# Changing a nanobody against a DUF3892 domain

The target is a DUF3892 domain-containing protein from Actinomycetes.

Target sequence: MAVQITHVRFSGFQKTHEAISTFRWKNDGDGDTGDSSKAEMVDYLDNRGGRAFVSSGANRVEVGTVHPSGGTPYLRTYADKVWTNNLLSLPTF

Starting nanobody (both chains are numbered sequentially): DVQLVESGGGLVQPGGSLRLSCAYSGSTLRLYEVDWYRQAPGKERELVAGIIPGASPAADSTNYADSVKGRFTISRDSAKNTVYLQMNSLKPEDTAVYYCNAEFQEGRRLYEYWGQGTQVTVSS

Backbone model:
């Protein structure tokens, strides 16, 4: 199962990957849409065999999880460069 | 147990140079990326420079914040498990605690670690 992340919501003023609290997505298979929390997305990617992507022009960039030591896991693309900020460039909602 | 140890900070006059080191140990996973951040008193932590190792040092991908381009250089020595930040033409605005951040990759997961930081003070 694969979803396209289309929008993000931040939990505060900081626009960092850690601060993304909610993800809006569209399911590639059936066209379903929804909103999921950071924790739900981490569980989907880490434990449920899920895949997630962000569109960047004509390309798709895969989203993975980041597991900070002593902190809460969060989502980030690992395109080729963390400096591209593919998730941080999405529209908010 | 993964450890990151920064060193090389200190007091330096404006225009001077310092080289910071970030020595990493304790991981069997592939090093994906190392970034240097800094935080000045009363300010938010900011990304300074980053390196994504390629197949060889010539294939490494490096990036810099605009405020340090041309003055700072990030590099690595994989034989020593160490990443360097060479800081030239230092300014009072560069005064901060500098932190090393490293990510190690297992499949689709990145495991992130922080060092304790090293103080850099640029003062006349």
């Amino acid at each position: 199962m694969a979803v396209q992340i289309t929008h993000v919501r931040f939990s505060g003023f900081q626009k960092t990957h850690e601060a993304i609290s909610t993800f809006r997505w569209k399911n590639d298979g059936d066209g379903d849409t929804g909103d999921s929390s950071k924790a739900e997305m981490v569980d989907y990617l880490d434990n449920r065999g899920g895949r997630a992507f962000v569109s960047s022009g004509a390309n798709r960039v895969e989203v993975g999880t980041v597991h900070p030591s002593g902190g809460t896991p969060y989502l980030r693309t690992y395109a080729d460069k963390v400096w591209t900020n593919n998730l941080l460039s999405l529209p908010t909602f | 147990d993964v450890q990151l140890v920064e060193s090389g900070g200190g007091l330096v006059q404006p225009g001077g140079s310092l080289r910071l080191s970030c020595a990493y140990s304790g991981s069997t996973l592939r090093l994906y990326e190392v970034d240097w951040y800094r935080q000045a008193p009363g300010k938010e932590r900011e990304l300074v420079a980053g390196i994504i190792p390629g197949a060889s040092p010539a294939a490494d991908s490096t990036n810099y914040a605009d405020s340090v381009k041309g003055r700072f250089t990030i590099s690595r020595d994989s034989a020593k498990n160490t990443v360097y930040l060479q800081m030239n033409s230092l300014k009072p605005e560069d005064t901060a605690v500098y932190y090393c951040n490293a990510e190690f990759q297992e499949g689709r997961r990145l495991y992130e670690y922080w060092g304790q930081g090293t103080q850099v003070t640029v003062s006349s």

All structures and binding outcomes here are predictions from modeled complexes, not measurements.

## 1. Y32K/R109Y/Y113D

The binder's Y32, in CDR1, packs against the target's Y78 and hydrogen-bonds to its backbone. In CDR3, R109 forms a salt bridge with target D46, and Y113 rests on target S69.

In the model, Y32K/R109Y/Y113D renders the binder far less sticky toward the target. No reliable pose emerges, and the blame cannot be divided among the changes. The starting nanobody remains the current lead.

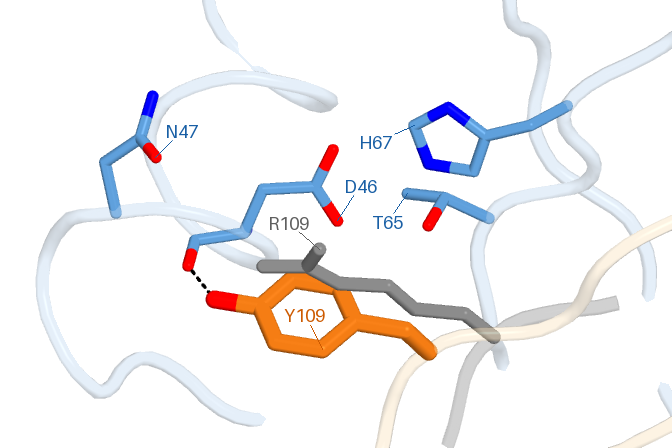
R109Y beside target D46, N47, T65 and H67, with the old side chain gray, the new one orange and target residues blue. Here and below, any dashes link polar atoms that lie close in one sampled model; the text counts only contacts that most of the models share.

## 2. E103L

The binder's E103, in CDR3, forms a salt bridge with target R76.

Bottom line on E103L: improved predicted binding, making this the current lead. Leucine only grazes target V66 and R76. Binder R109 gains packing on target H67, while binder R108 loses a backbone bond to target T65. Perhaps a nonpolar side chain near V66 is worth more than the salt bridge, since charged groups pay to shed water.

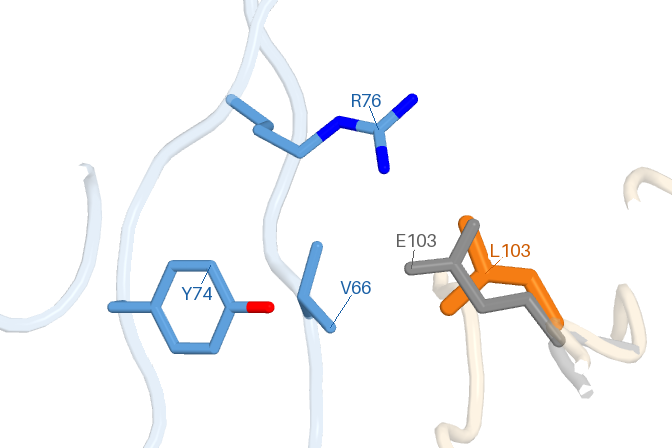
E103L near target V66, Y74 and R76.

## 3. Y32M/R108H/E112T

In the current lead, Y32 hydrogen-bonds to the backbone of target A79, and R108 bonds with target G50 and Y78. E112 packs on target V66 and Y74, hydrogen-bonds to Y74, and pairs its backbone with H67 and S69.

The prediction for Y32M/R108H/E112T lists its effect on binding as strongly unfavorable. The binder finds no convincing pose. Lost side-chain hydrogen bonds may be responsible, but no change is isolated.

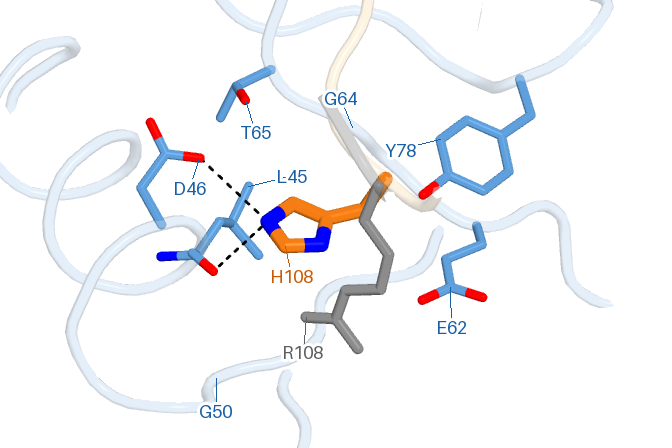
R108H among target D46, G50, E62, T65 and Y78.

## 4. E112G

This design changes only E112, the binder residue lying against target V66 and Y74, near the like-charged E18.

As modeled, E112G leaves the binder far less sticky, with no dependable pose. Glycine gives up the side-chain packing and the bond to Y74, and its flexibility probably loosens the backbone pairing. Any relief from E18 appears not to compensate.

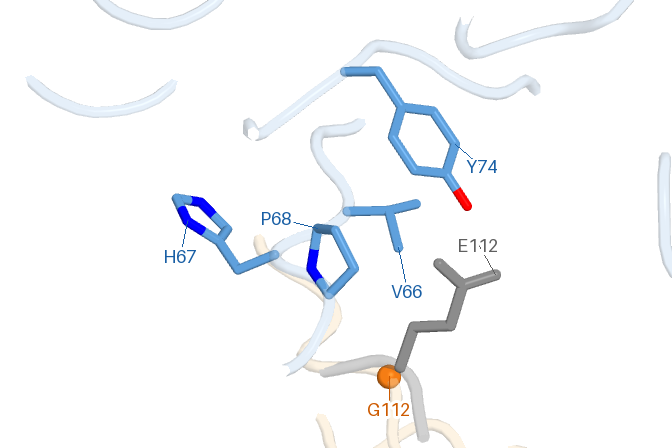
E112G beside target V66, H67, P68 and Y74.

## 5. L110D

The binder's L110, in CDR3, packs on target V66 and Y78 while its backbone pairs with T65 and H67.

Bottom line on L110D: much poorer predicted binding. The complex cannot be modeled with confidence. Aspartate likely places a charge against a hydrophobic patch that has no partner for it.

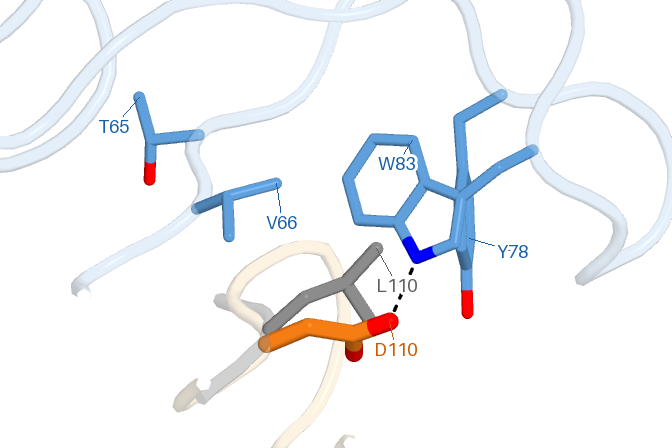
L110D near target T65, V66, Y78 and W83.

## 6. R108Q

The binder's R108 hydrogen-bonds to the backbone of target G50 and, through its own backbone, to target Y78. It also sits near the target's positive R51.

The computed effect of R108Q on binding is unfavorable. Glutamine keeps the Y78 bond but loses the one to G50. Arginine's reach seems to matter more than its possible repulsion from R51.

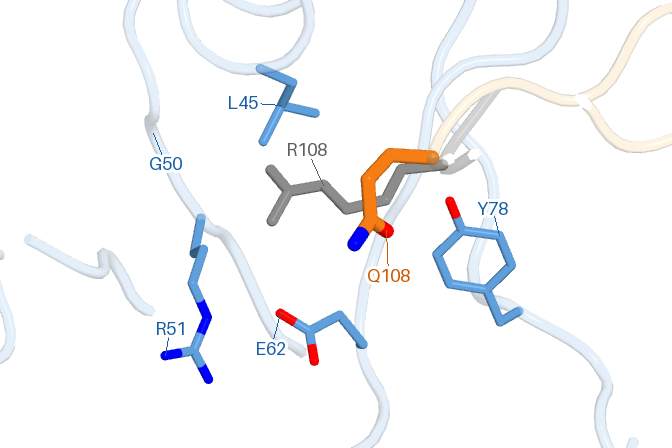
R108Q near target G50, R51, E62 and Y78.

## 7. G50E/L110N

The binder's G50, in CDR2, just brushes target W83, while L110 covers target V66 and Y78.

G50E/L110N is predicted to make the binder far less sticky, and no trustworthy pose results. Asparagine, like aspartate, probably suits the hydrophobic patch poorly, though glutamate beside W83 could also contribute.

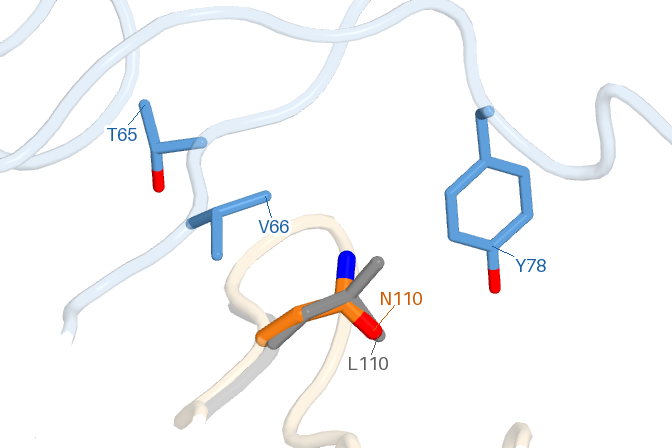
L110N beside target T65, V66 and Y78.

## 8. L103K/R109G

The binder's L103 lightly touches target V66 and R76. Its R109 packs on target D46 and H67 and forms the salt bridge with D46.

Bottom line on L103K/R109G: much poorer computed binding. K103 holds no steady contact, and G109 only skims target T65. Binder E112 loses its bond to target Y74, although binder R108 gains a salt bridge with target E62. Losing D46 and placing a positive charge near R76 are both plausible costs.

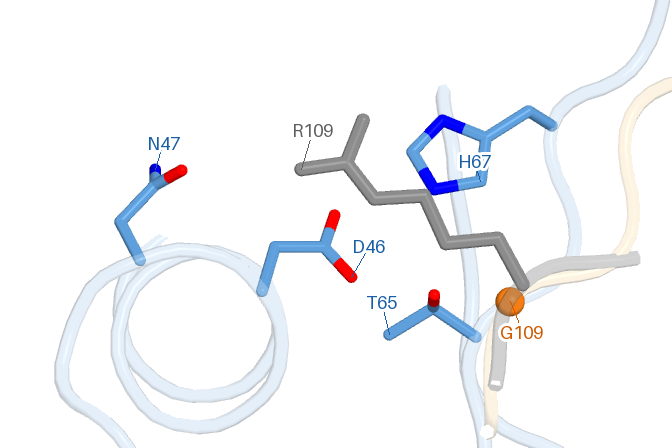
R109G near target D46, N47, T65 and H67.

## 9. L103T

Here binder L103, with its light hold on target V66 and R76, changes alone.

The prediction for L103T rates its effect on binding as unfavorable. Threonine makes no lasting contact. Binder R108 trades its bond to target Y78 for contacts with E62 and T65, and binder R109 leaves target H67. Leucine's longer, nonpolar side chain may help seat the loop.

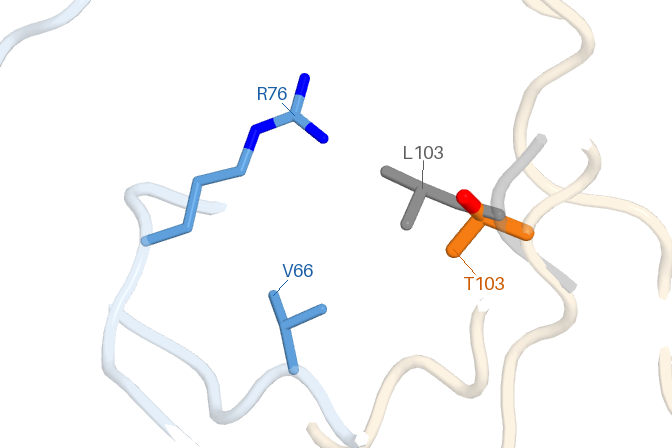
L103T near target V66 and R76.

## 10. P57T/Q105M

Neither P57, in the binder's CDR2, nor Q105, in CDR3, touches the target consistently.

In the model, P57T/Q105M renders the binder stickier, and the design becomes the current lead. M105 packs on target Y78, while T57 stays out of contact. Binder R108 gains a salt bridge with target E62, and binder R109 loses its packing on target H67. Flexible, nonpolar methionine against an aromatic ring is a plausible explanation, but the changes are not separated.

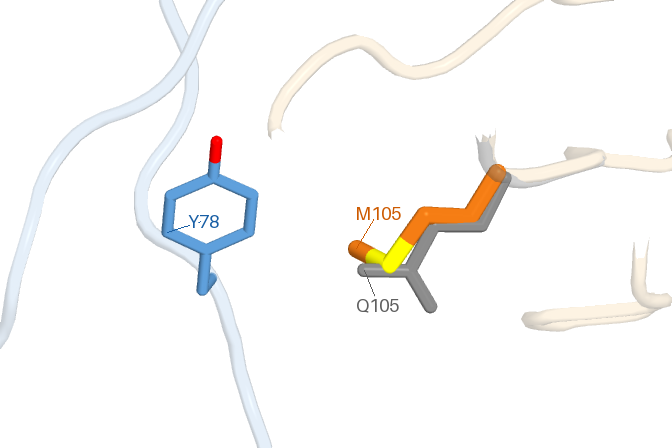
Q105M beside target Y78.

## 11. A55E/L103F/M105Q

The binder's A55, in CDR2, has no steady contact. L103 grazes target V66 and R76, and M105 lies on target Y78.

Bottom line on A55E/L103F/M105Q: much poorer predicted binding. F103 packs on V66, but Q105 scarcely reaches Y78, and E55 makes no stable contact. Weaker packing on Y78 or excess bulk at 103 could explain the drop.

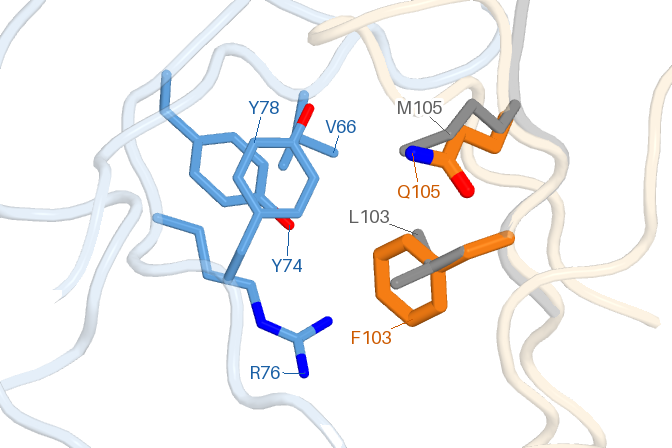
L103F and M105Q near target V66, Y74, R76 and Y78.

## 12. T57P/L103F/M105V

This design restores proline at the noncontacting binder position 57 and again replaces L103, near target V66, and M105, on target Y78.

The modeled effect of T57P/L103F/M105V on binding is unfavorable. F103 again packs on V66, while P57 and V105 hold no contact. Valine is probably too short to reach Y78, although phenylalanine may share the blame.

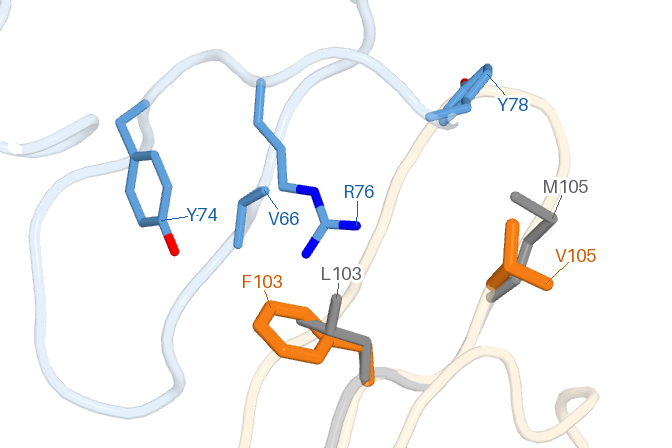
L103F and M105V near target V66, Y74, R76 and Y78.

## 13. G50A/Y111K

The binder's G50 sits at the edge of target W83, and its Y111, in CDR3, packs on target H67.

As computed, G50A/Y111K leaves the binder far less sticky, without a credible pose. Lysine removes the ring that lies against H67, and even a methyl group might crowd W83. Either could be responsible.

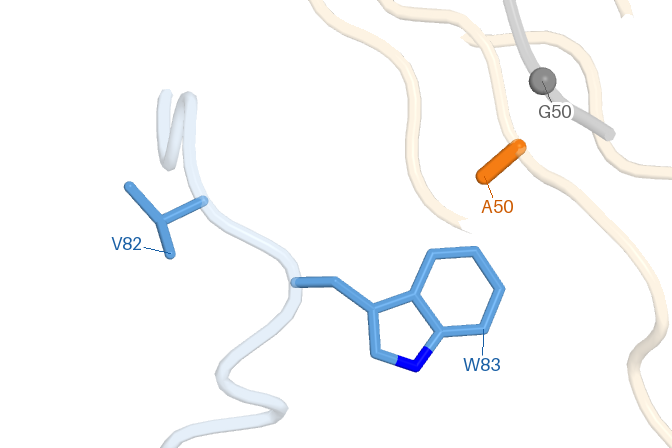
G50A near target V82 and W83.

## 14. E106D

The binder's E106, in CDR3, makes no steady contact with the target.

Bottom line on E106D: predicted binding essentially unaffected. Aspartate keeps the charge and also stays clear of the target, which likely explains the indifference. The current lead keeps E106.

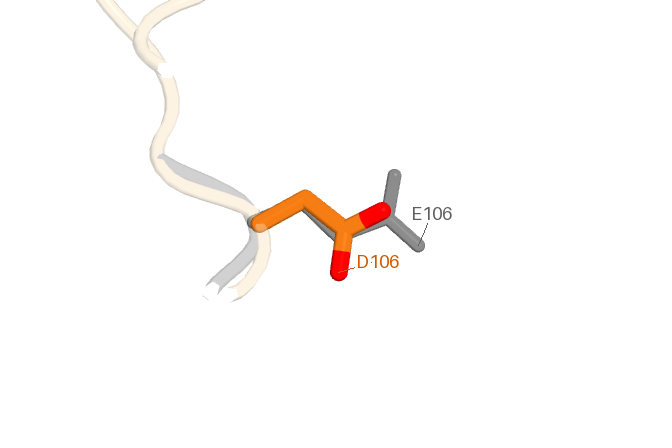
E106D, with no target residue close enough to be drawn.

## 15. D35K/R109Q

The binder's D35, in CDR1, brushes target W83. R109 packs on target D46, bonding to both its backbone and its charged group.

The prediction for D35K/R109Q lists its effect on binding as unfavorable. Q109 hydrogen-bonds to D46 and packs on it and target H67, but cannot form a salt bridge. K35 lands near the target's positive R76. Both changes probably worsen the charge match.

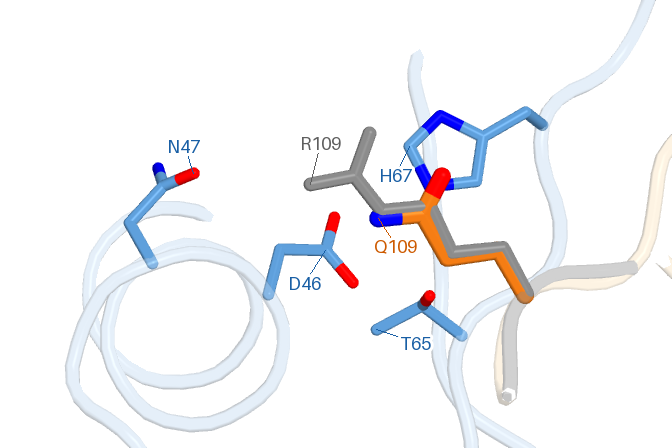
R109Q beside target D46, N47, T65 and H67.

## 16. L110A

This design shortens binder L110, which spans target V66 and Y78.

In the model, L110A renders the binder far less sticky. Alanine retains the backbone pairing with target T65 and H67 and the packing on V66, but loses Y78. Binder R108 also swaps its Y78 bond for one to T65. Backbone pairing appears insufficient without a sizable hydrophobic side chain here.

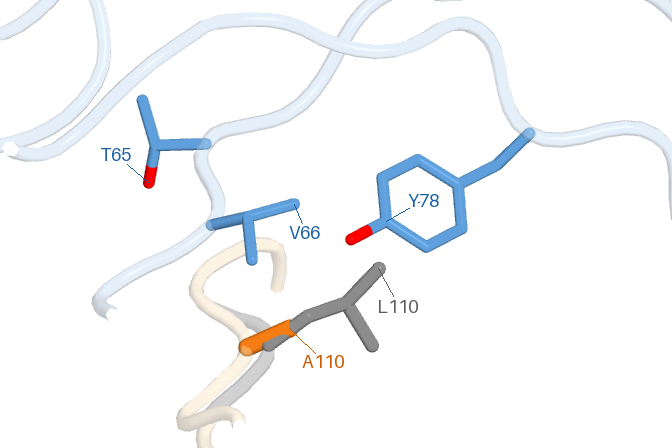
L110A near target T65, V66 and Y78.

## 17. D35H/L103Q/Y113V

The binder's D35 lightly touches target W83, L103 grazes target V66 and R76, and Y113 packs on target S69.

Bottom line on D35H/L103Q/Y113V: much poorer predicted binding. No reliable pose is found. A polar residue at 103 and a lost ring at 113 are reasonable suspects, and histidine at 35 cannot be excluded.

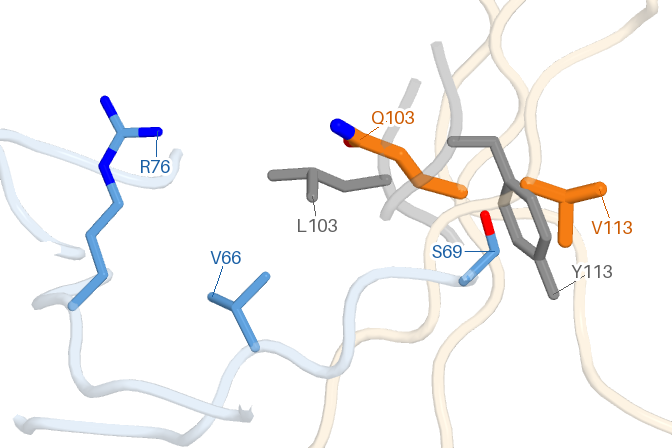
Y113V and L103Q near target V66, S69 and R76.

## 18. P53V/A55E/E106D

The binder's P53 and A55, in CDR2, and E106, in CDR3, all lack steady target contacts.

The computed effect of P53V/A55E/E106D on binding is favorable, so this becomes the current lead. The new residues also stay out of contact, leaving the gain unexplained by the interface. E106D alone is neutral in design 14, which hints at an indirect effect of CDR2.

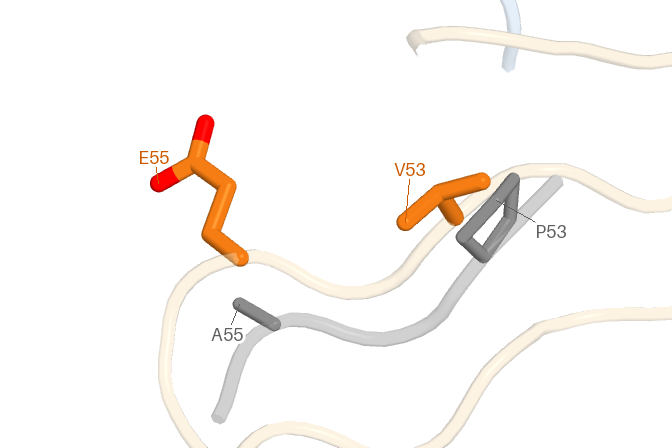
P53V and A55E, with no target residue close enough to be drawn.

## The best design

Design 18 is the best overall, carrying P53V/A55E/P57T/E103L/Q105M/E106D. It has a confidently modeled interface and is predicted to bind far better than the starting nanobody.

Final sequence: DVQLVESGGGLVQPGGSLRLSCAYSGSTLRLYEVDWYRQAPGKERELVAGIIVGESTAADSTNYADSVKGRFTISRDSAKNTVYLQMNSLKPEDTAVYYCNALFMDGRRLYEYWGQGTQVTVSS

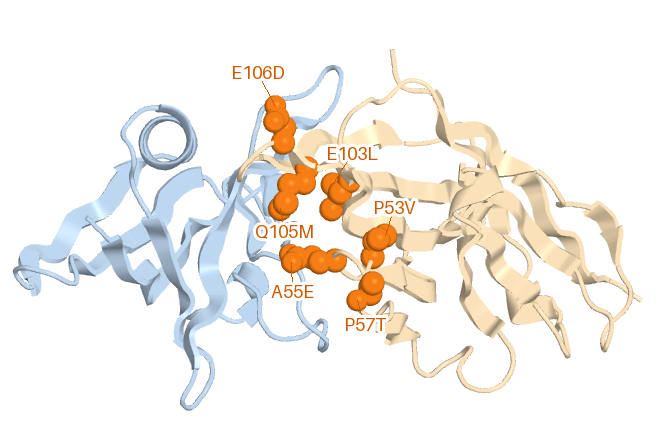
The final complex, with the target pale blue, the binder pale orange and side chains that differ from the start as orange spheres.

## What this target wants

The predictions favor a CDR3 whose backbone, at binder positions 110 and 112, pairs with target T65, H67 and S69. Single changes give the firmest guidance: hydrophobic leucine at 110 for target V66 and Y78, glutamate at 112 for target Y74, long arginine at 108 for target G50, and leucine at 103.

Combined changes suggest, less certainly, arginine at 109 for target D46, methionine at 105 for target Y78, and tyrosines at 111 and 113 for target H67 and S69. Outside CDR3, the final model has binder Y32 and I52 on target A79, binder E33 paired with target R76, and binder L47 and N63 on target W83.

The predictions argue against small or polar residues at 110, glycine at 112 and threonine at 103. More tentatively, they disfavor positive charges near target R76 and any enlargement of the binder's G50.